# Designing a minibinder against an archaeal CheW-like protein

The target is a CheW-like domain-containing protein from Archaea, and the sequence used here may be just one domain of it.

Target sequence: MNIEDVASESFLLIFEVSGRILGARASEVREVNKIESITRIPILKKPFIGFTNLHGDVVTLLDIGVMFFNKECKGSYIITVDHSNEHYGILIERVVDVIRPRADIFIRPEMSTVPEVENYTLAYISYKEKAVVPIISLENVIKAASSEVTQL

Starting binder, 64 residues long: SKNILSDMVDKLLKEFELSEEERKRLEKIKRKIEKYGASLTREEIEFLAALLEEKEEERRRRNQ

This is the structural model for those sequences.
Amino acid sequence: MNIEDVASESFLLIFEVSGRILGARASEVREVNKIESITRIPILKKPFIGFTNLHGDVVTLLDIGVMFFNKECKGSYIITVDHSNEHYGILIERVVDVIRPRADIFIRPEMSTVPEVENYTLAYISYKEKAVVPIISLENVIKAASSEVTQL
Amino acid sequence: SKNILSDMVDKLLKEFELSEEERKRLEKIKRKIEKYGASLTREEIEFLAALLEEKEEERRRRNQ
């Protein structure tokens, strides 16, 4: 995937997980939800932490802070994503912003500022002239997490 | 640390002139936030962002 796939979006969702600022294409997001409870299943292979019930649907929860940064996300919000007819929730600490991907925000940094997500990064943006934010593919993150759960 | 989505709704309702349709839709979103926390669909999130962008631009032009 390339910058064109990000630049064609109406909006990008900017969020915080485990002290890091990341972004995603709004088209990959079904909802942002505050969750009130998690059914934690300790025997699940990381980054899966358990499930929550959201409006009658079972949502499988991922902690990508653990996946990428070895640091648990401490948030009570999730970004929900539908993948392969299943409902996934990516735990986040907060939504930082929702922005339009105008052409002038895209940058090509010489070095990744978040090297842990480099393989999932579609593009980098300059956010408020202060930060380089990787826009990651939520689908590819979920695929990678799911492919590691072959034996339970 | 703050819920930006709730802040967007409150700012729009407090600081800008709104059409009847815009106000009604924002009030519906506000009730949803109050009842369920800041649990919003992509469409609601994009509506907030687009409307705030529009109103901020209008204010900026008027204040030149």

The site is built mainly from strands. It includes the target's R30 to K34, a hydrophobic surface formed by V32, V95, V96 and V98, the aromatic F11 and Y77, the charged R100, and the helical A26 and S27. The binder meets it with its first helix, a short strand and its third helix.

All structures and binding effects described here are computed predictions, so experiments might disagree with them. Each trial makes one substitution in the parent, meaning the best design so far.

## 1. E53->L

What happens when a glutamate in the binder's third helix becomes leucine? The predicted effect is strongly negative. In the parent, E53 forms a salt bridge with the target's R100, whereas the variant cannot be placed reliably on the target. Leucine has no charge to offer, which suggests that the pairing helps anchor this helix.

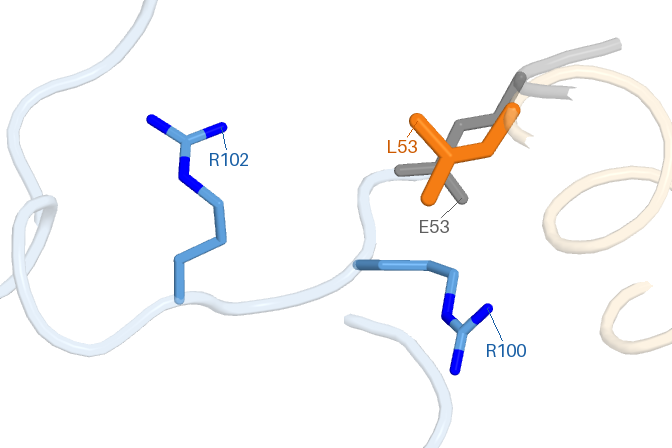
E53->L near the target's R100 and R102, with the old side chain gray, the new one orange and target residues blue. In every panel, a dashed line is a polar contact in that particular model; the text goes by what most predictions agree on, which may be fewer bonds.

## 2. R42->M

Can methionine stand in for the binder's R42? The variant is expected to be a weaker binder. Arginine lies against the target's A26, S27 and V29 and donates hydrogen bonds to the backbone of A26 and V29. Methionine keeps the main-chain bond to the target's R30 but gives up those side-chain bonds and the S27 contact. This comparison alone cannot tell us which difference matters.

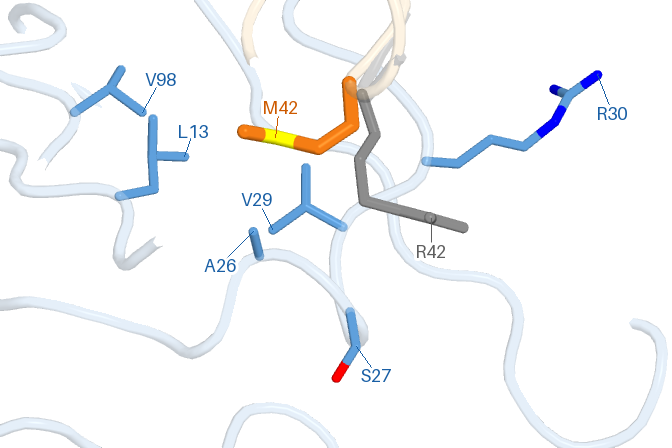
R42->M among the target's A26, S27, V29 and R30.

## 3. E46->F

How does an aromatic ring fare at binder position 46? It is inferior by the score. Glutamate rests on the target's F11, and phenylalanine reaches S10 and A26 as well. Meanwhile the binder's S39 loses its hydrogen bond to the target's K34, and binder R42 switches a bond from target A26 to S27. The bulky ring may disturb its neighbours more than its added contacts repay.

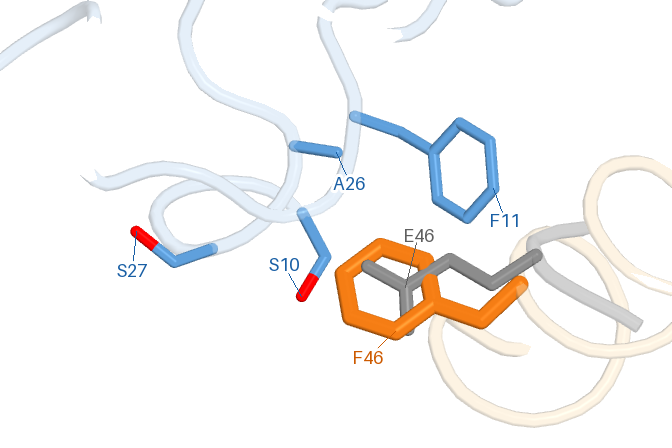
E46->F beside the target's S10, F11, A26 and S27.

## 4. A38->L

What if the alanine just before the binder's strand grows into leucine? This is predicted to be highly advantageous, and the variant becomes the parent. Leucine keeps alanine's contact with the target's Y77 and adds a main-chain hydrogen bond with K34. The binder's L5 now meets the target's V32 and V95, while binder S39 bonds to target N33 instead of K34. A larger, branched side chain may help seat this loop.

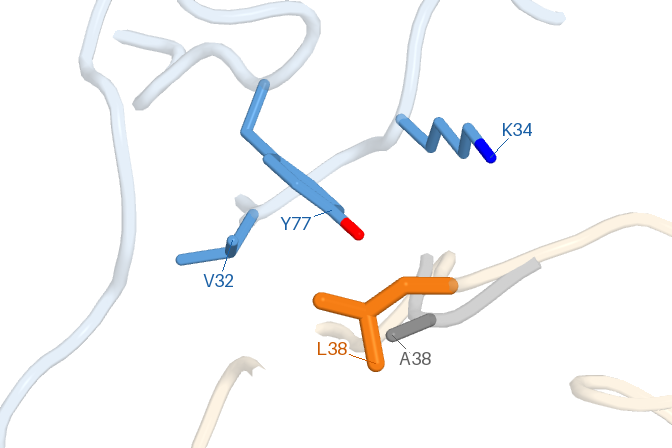
A38->L with the target's V32, K34 and Y77.

## 5. R60->K

Does it matter which positive residue sits at binder position 60? The predicted effect is neutral, and the parent stays. Neither arginine nor lysine makes lasting contact with the target from this far end of the third helix, so there is probably little for such a conservative exchange to alter.

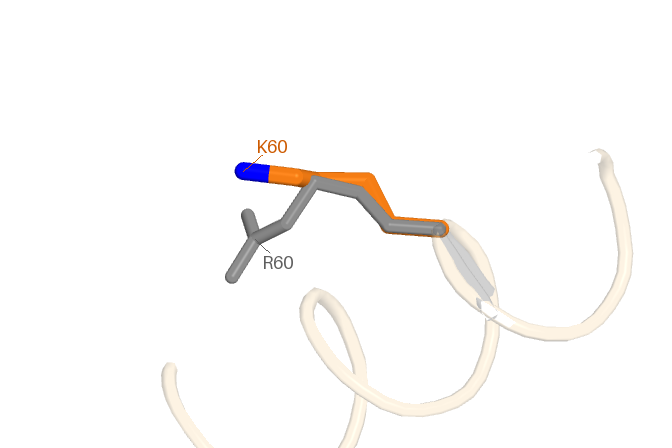
R60->K on the binder, with no target residue near enough to be drawn.

## 6. S1->N

What does asparagine do as the binder's first residue? It is level with the parent by the score and is not kept. Serine has no stable partner on the target, and asparagine only grazes the target's Y77. Chain ends are often mobile, which may be why so light a touch counts for little.

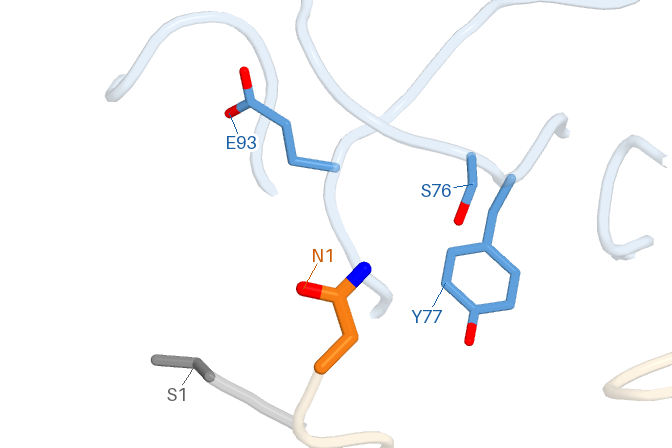
S1->N near the target's S76, Y77 and E93, with the old binder laid onto the new pose.

## 7. L5->P

How does the binder's first helix respond to proline? The substitution is predicted to be damaging. Leucine touches the target's V32 and V95, but proline reaches only V95. The binder's I4 also loses its hold on that valine, although binder L38 picks up target V32. Proline is short and restricts the backbone, so it plausibly covers this hydrophobic surface less well.

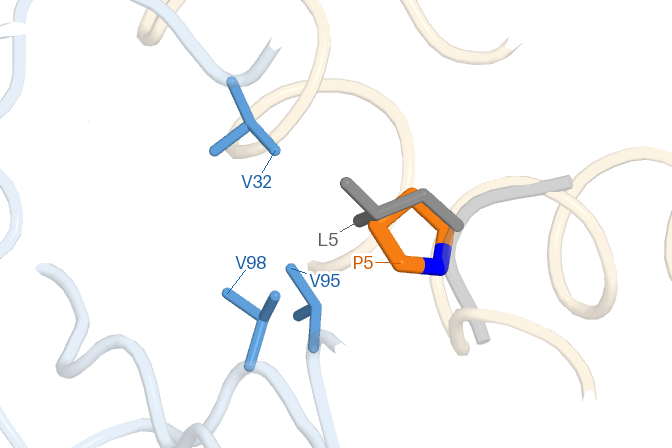
L5->P facing the target's V32, V95 and V98.

## 8. K2->E

What follows from reversing the charge at binder position 2? The predicted effect is positive, and E2 is carried forward. Lysine brushes the target's V95, while glutamate makes a faint contact with the target's R94. Replacing a like charge with an opposite one near that arginine could help, but no salt bridge appears, so the contacts leave the explanation open.

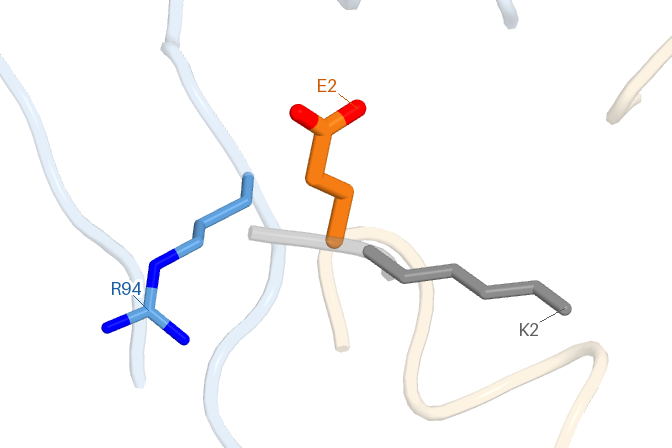
K2->E near the target's R94.

## 9. T41->R

What does arginine bring to the binder's short strand? It is predicted to be tolerated, without enough effect to replace the parent. Like threonine, it leans on the target's E31, and despite their opposite charges the two form no salt bridge. Elsewhere, the binder's E53 loses its packing against the target's R100 and a salt bridge with R102, at no evident net cost.

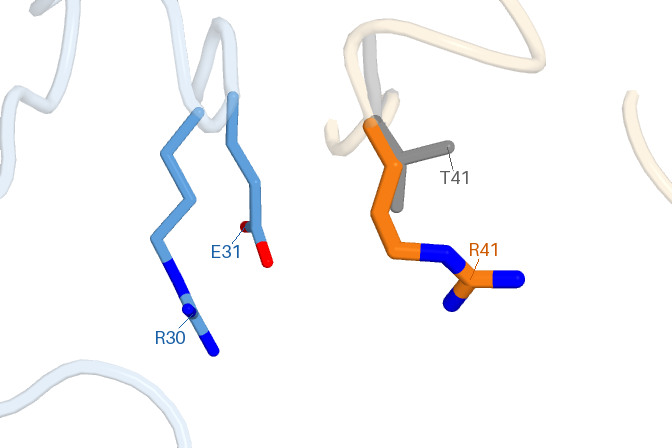
T41->R alongside the target's R30 and E31.

## 10. L40->F

And what about phenylalanine one position earlier in that strand? The variant is expected to bind about as well as the parent, which is retained. Both leucine and phenylalanine hold the target's V32 through a hydrogen bond between backbones. That bond uses no side-chain atoms, which probably explains the indifference.

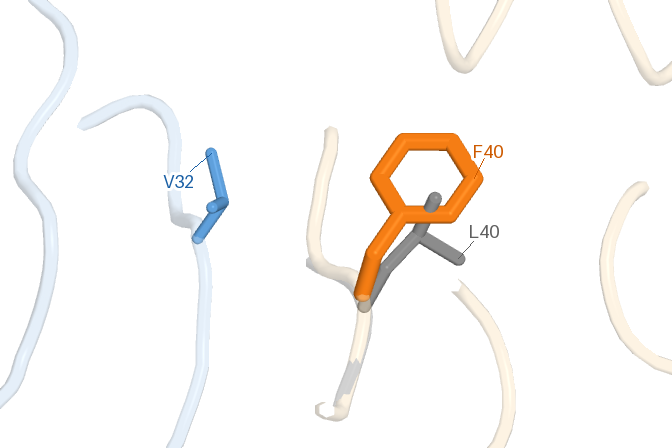
L40->F opposite the target's V32.

## 11. L38->T

Can the smaller, more polar threonine replace the binder's L38? The two are comparable by the score, and leucine stays. Threonine loses the main-chain bond with the target's K34 and only skims V32, N33, K34 and Y77. However, the binder's S39 shifts its hydrogen bond back to target K34, and binder I4 gains a main-chain bond with target V95. These may compensate, so leucine's particular contacts do not seem indispensable.

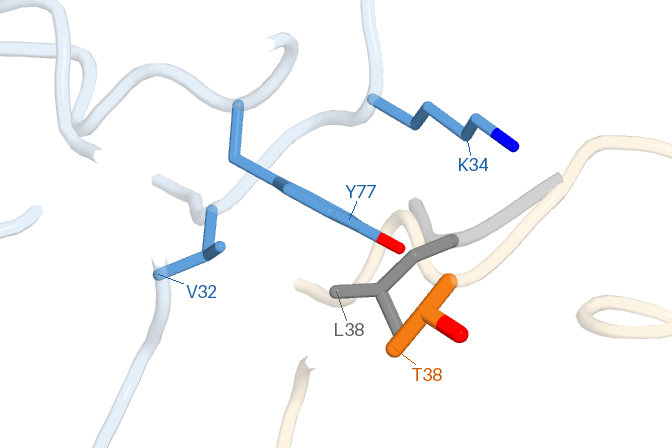
L38->T with the target's V32, K34 and Y77.

## 12. R42->Q

How does glutamine, polar but uncharged, perform at binder position 42? It is far inferior by the score. The parent's arginine contacts the target's A26 and S27 and bonds to the backbone of V29 and R30. With glutamine, no dependable bound arrangement emerges, leaving no new contacts to inspect. An ability to donate hydrogen bonds is apparently not enough here.

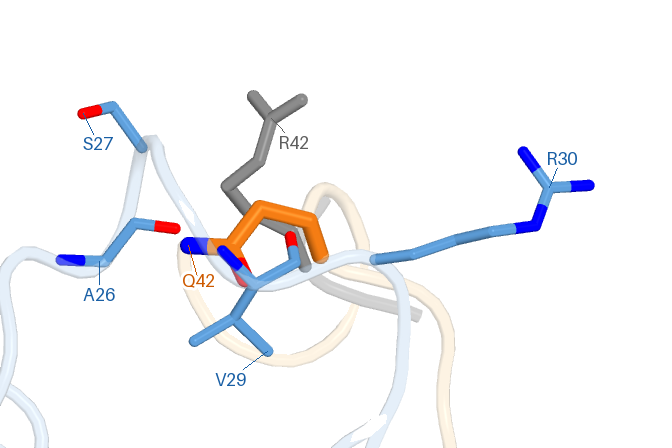
R42->Q near the target's A26, S27, V29 and R30, with the variant laid onto the parent's pose.

## 13. L5->F

What happens when the binder's L5 becomes aromatic? The result is expected to be a stronger binder, and it becomes the parent. Phenylalanine keeps the contact with the target's V95 and trades V32 for V98, while the binder's L38 takes up target V32. Taken with the proline trial, this suggests that a large hydrophobic side chain suits these valines.

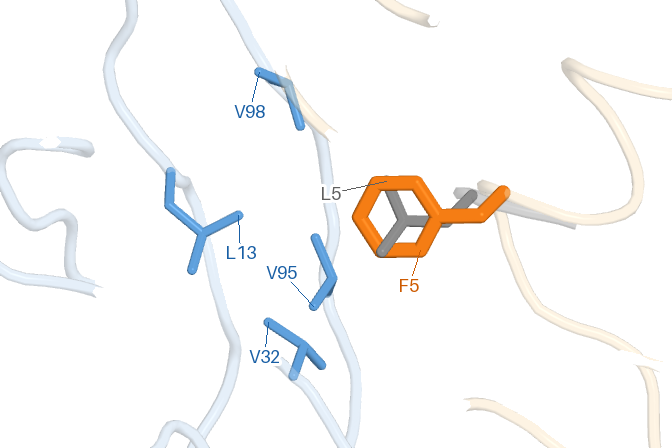
L5->F among the target's L13, V32, V95 and V98.

## 14. I4->N

Would a polar side chain suit the neighbouring binder position? The predicted effect is negative. Isoleucine lies across the target's V95, V96 and D97. Asparagine retains these neighbours and adds hydrogen bonds to the backbone of V95 and V96. An amide must shed water to sit among valines, and the new bonds may not repay that cost or replace isoleucine's hydrophobic surface.

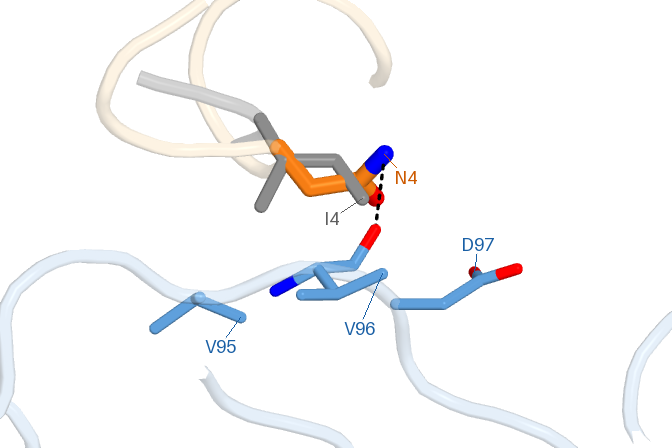
I4->N against the target's V95, V96 and D97.

## 15. R42->E

What if binder position 42 carries a negative charge? This is predicted to be severely damaging. Glutamate keeps the main-chain bond with the target's R30 and touches F11 and A26, but arginine's bonds to S27 and V29 vanish. Contacts also shift along the helix, where the binder's A49 and A50 leave the target's F11. A carboxylate is probably a poor partner for the backbone oxygens that arginine engaged.

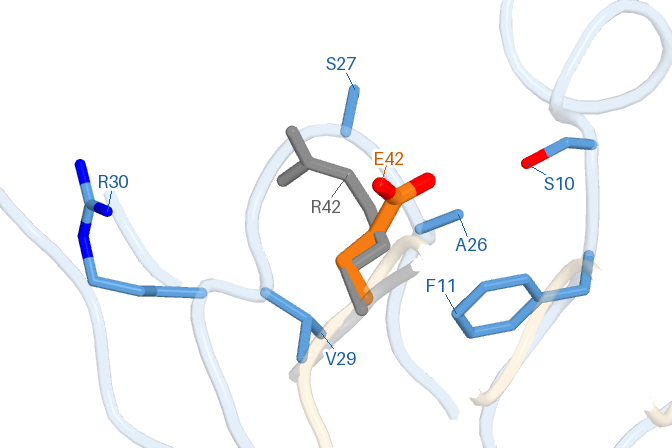
R42->E with the target's F11, A26, S27, V29 and R30.

## 16. R42->H

How does histidine compare at the same binder position? It is predicted to be tolerated, and the parent keeps arginine. Histidine preserves the packing against the target's A26 and S27 and the main-chain bond with R30, without arginine's side-chain hydrogen bonds. Those bonds therefore cannot be the whole story. Fit against S27, seen with arginine and histidine but none of the other replacements, may matter, although the parents differ among these trials.

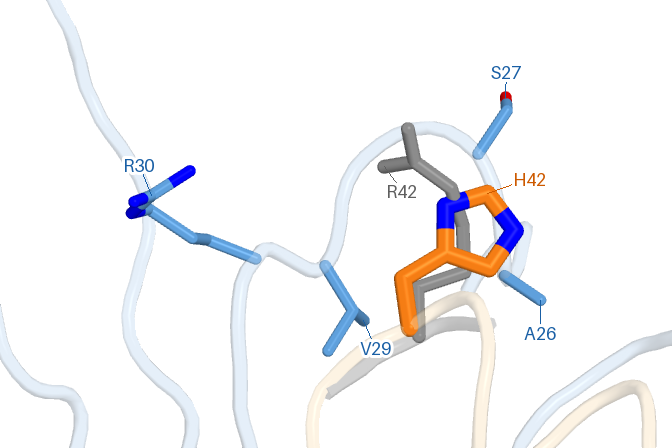
R42->H beside the target's A26, S27, V29 and R30.

## 17. L38->R

Does a long, charged side chain suit binder position 38? The variant is expected to be a much weaker binder. Leucine sits against the target's V32 and Y77 and shares a main-chain bond with K34, whereas arginine merely rests on K34. The binder's F5 gains target V32, without rescuing the result. Since threonine is accepted and alanine trails leucine, this spot seems to prefer a medium-sized, uncharged residue.

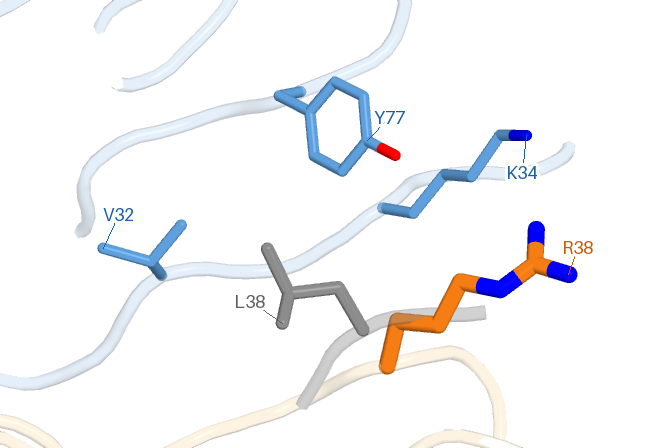
L38->R near the target's V32, K34 and Y77.

## 18. E46->V

Does binder position 46 need its charge? The predicted effect of valine is neutral, so the parent is unchanged. Valine meets the target's F11 just as glutamate does. A modest nonpolar surface against that ring appears sufficient, which hints that phenylalanine's earlier difficulty comes from bulk rather than lost charge.

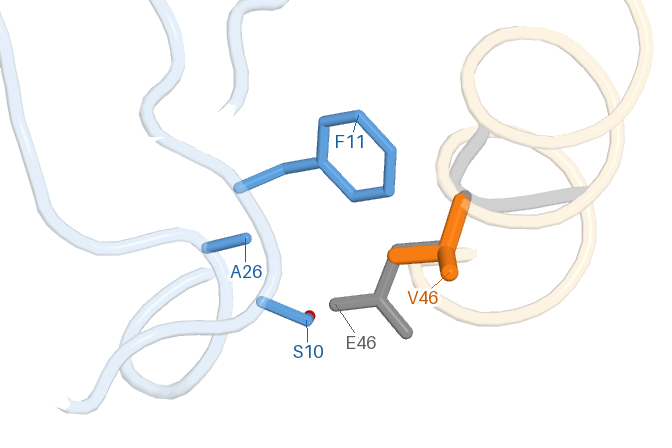
E46->V beside the target's S10, F11 and A26.

## What this target wants from a binder

The best design carries A38->L, K2->E and L5->F. It is far superior to the start by the score, and its interface is predicted with confidence.

Final sequence: SENIFSDMVDKLLKEFELSEEERKRLEKIKRKIEKYGLSLTREEIEFLAALLEEKEEERRRRNQ

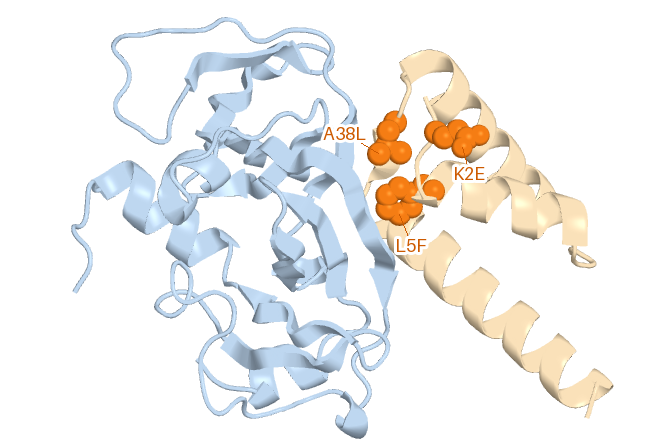
The whole final complex, with the target pale blue, the binder pale orange and the side chains that differ from the start as orange spheres.

The predictions favor a binder whose backbone, at positions 38, 40 and 42, pairs with the target's K34, V32 and R30. Beside that pairing, they favor hydrophobic cover for the target's valines, supplied by the binder's I4 and F5, and a medium-sized, uncharged residue such as leucine or threonine at 38. Glutamate is preferred to lysine at binder position 2, near the target's R94.

On the binder's third helix, they favor arginine or histidine at 42, against the target's A26 and S27, and glutamate at 53, opposite the target's R100. Between these, the binder's I45, A49 and A50 cover the target's V32, V98 and F11, though no trial tests them. Binder position 46 accepts glutamate or valine, and positions 1, 40, 41 and 60 tolerate the substitutions tried.

In the binder, the predictions argue against asparagine at 4, proline at 5, alanine or arginine at 38, phenylalanine at 46, leucine at 53, and methionine, glutamine or glutamate at 42. Extra contacts alone do not ensure stronger predicted binding, and the size and polarity of a side chain seem to matter at least as much.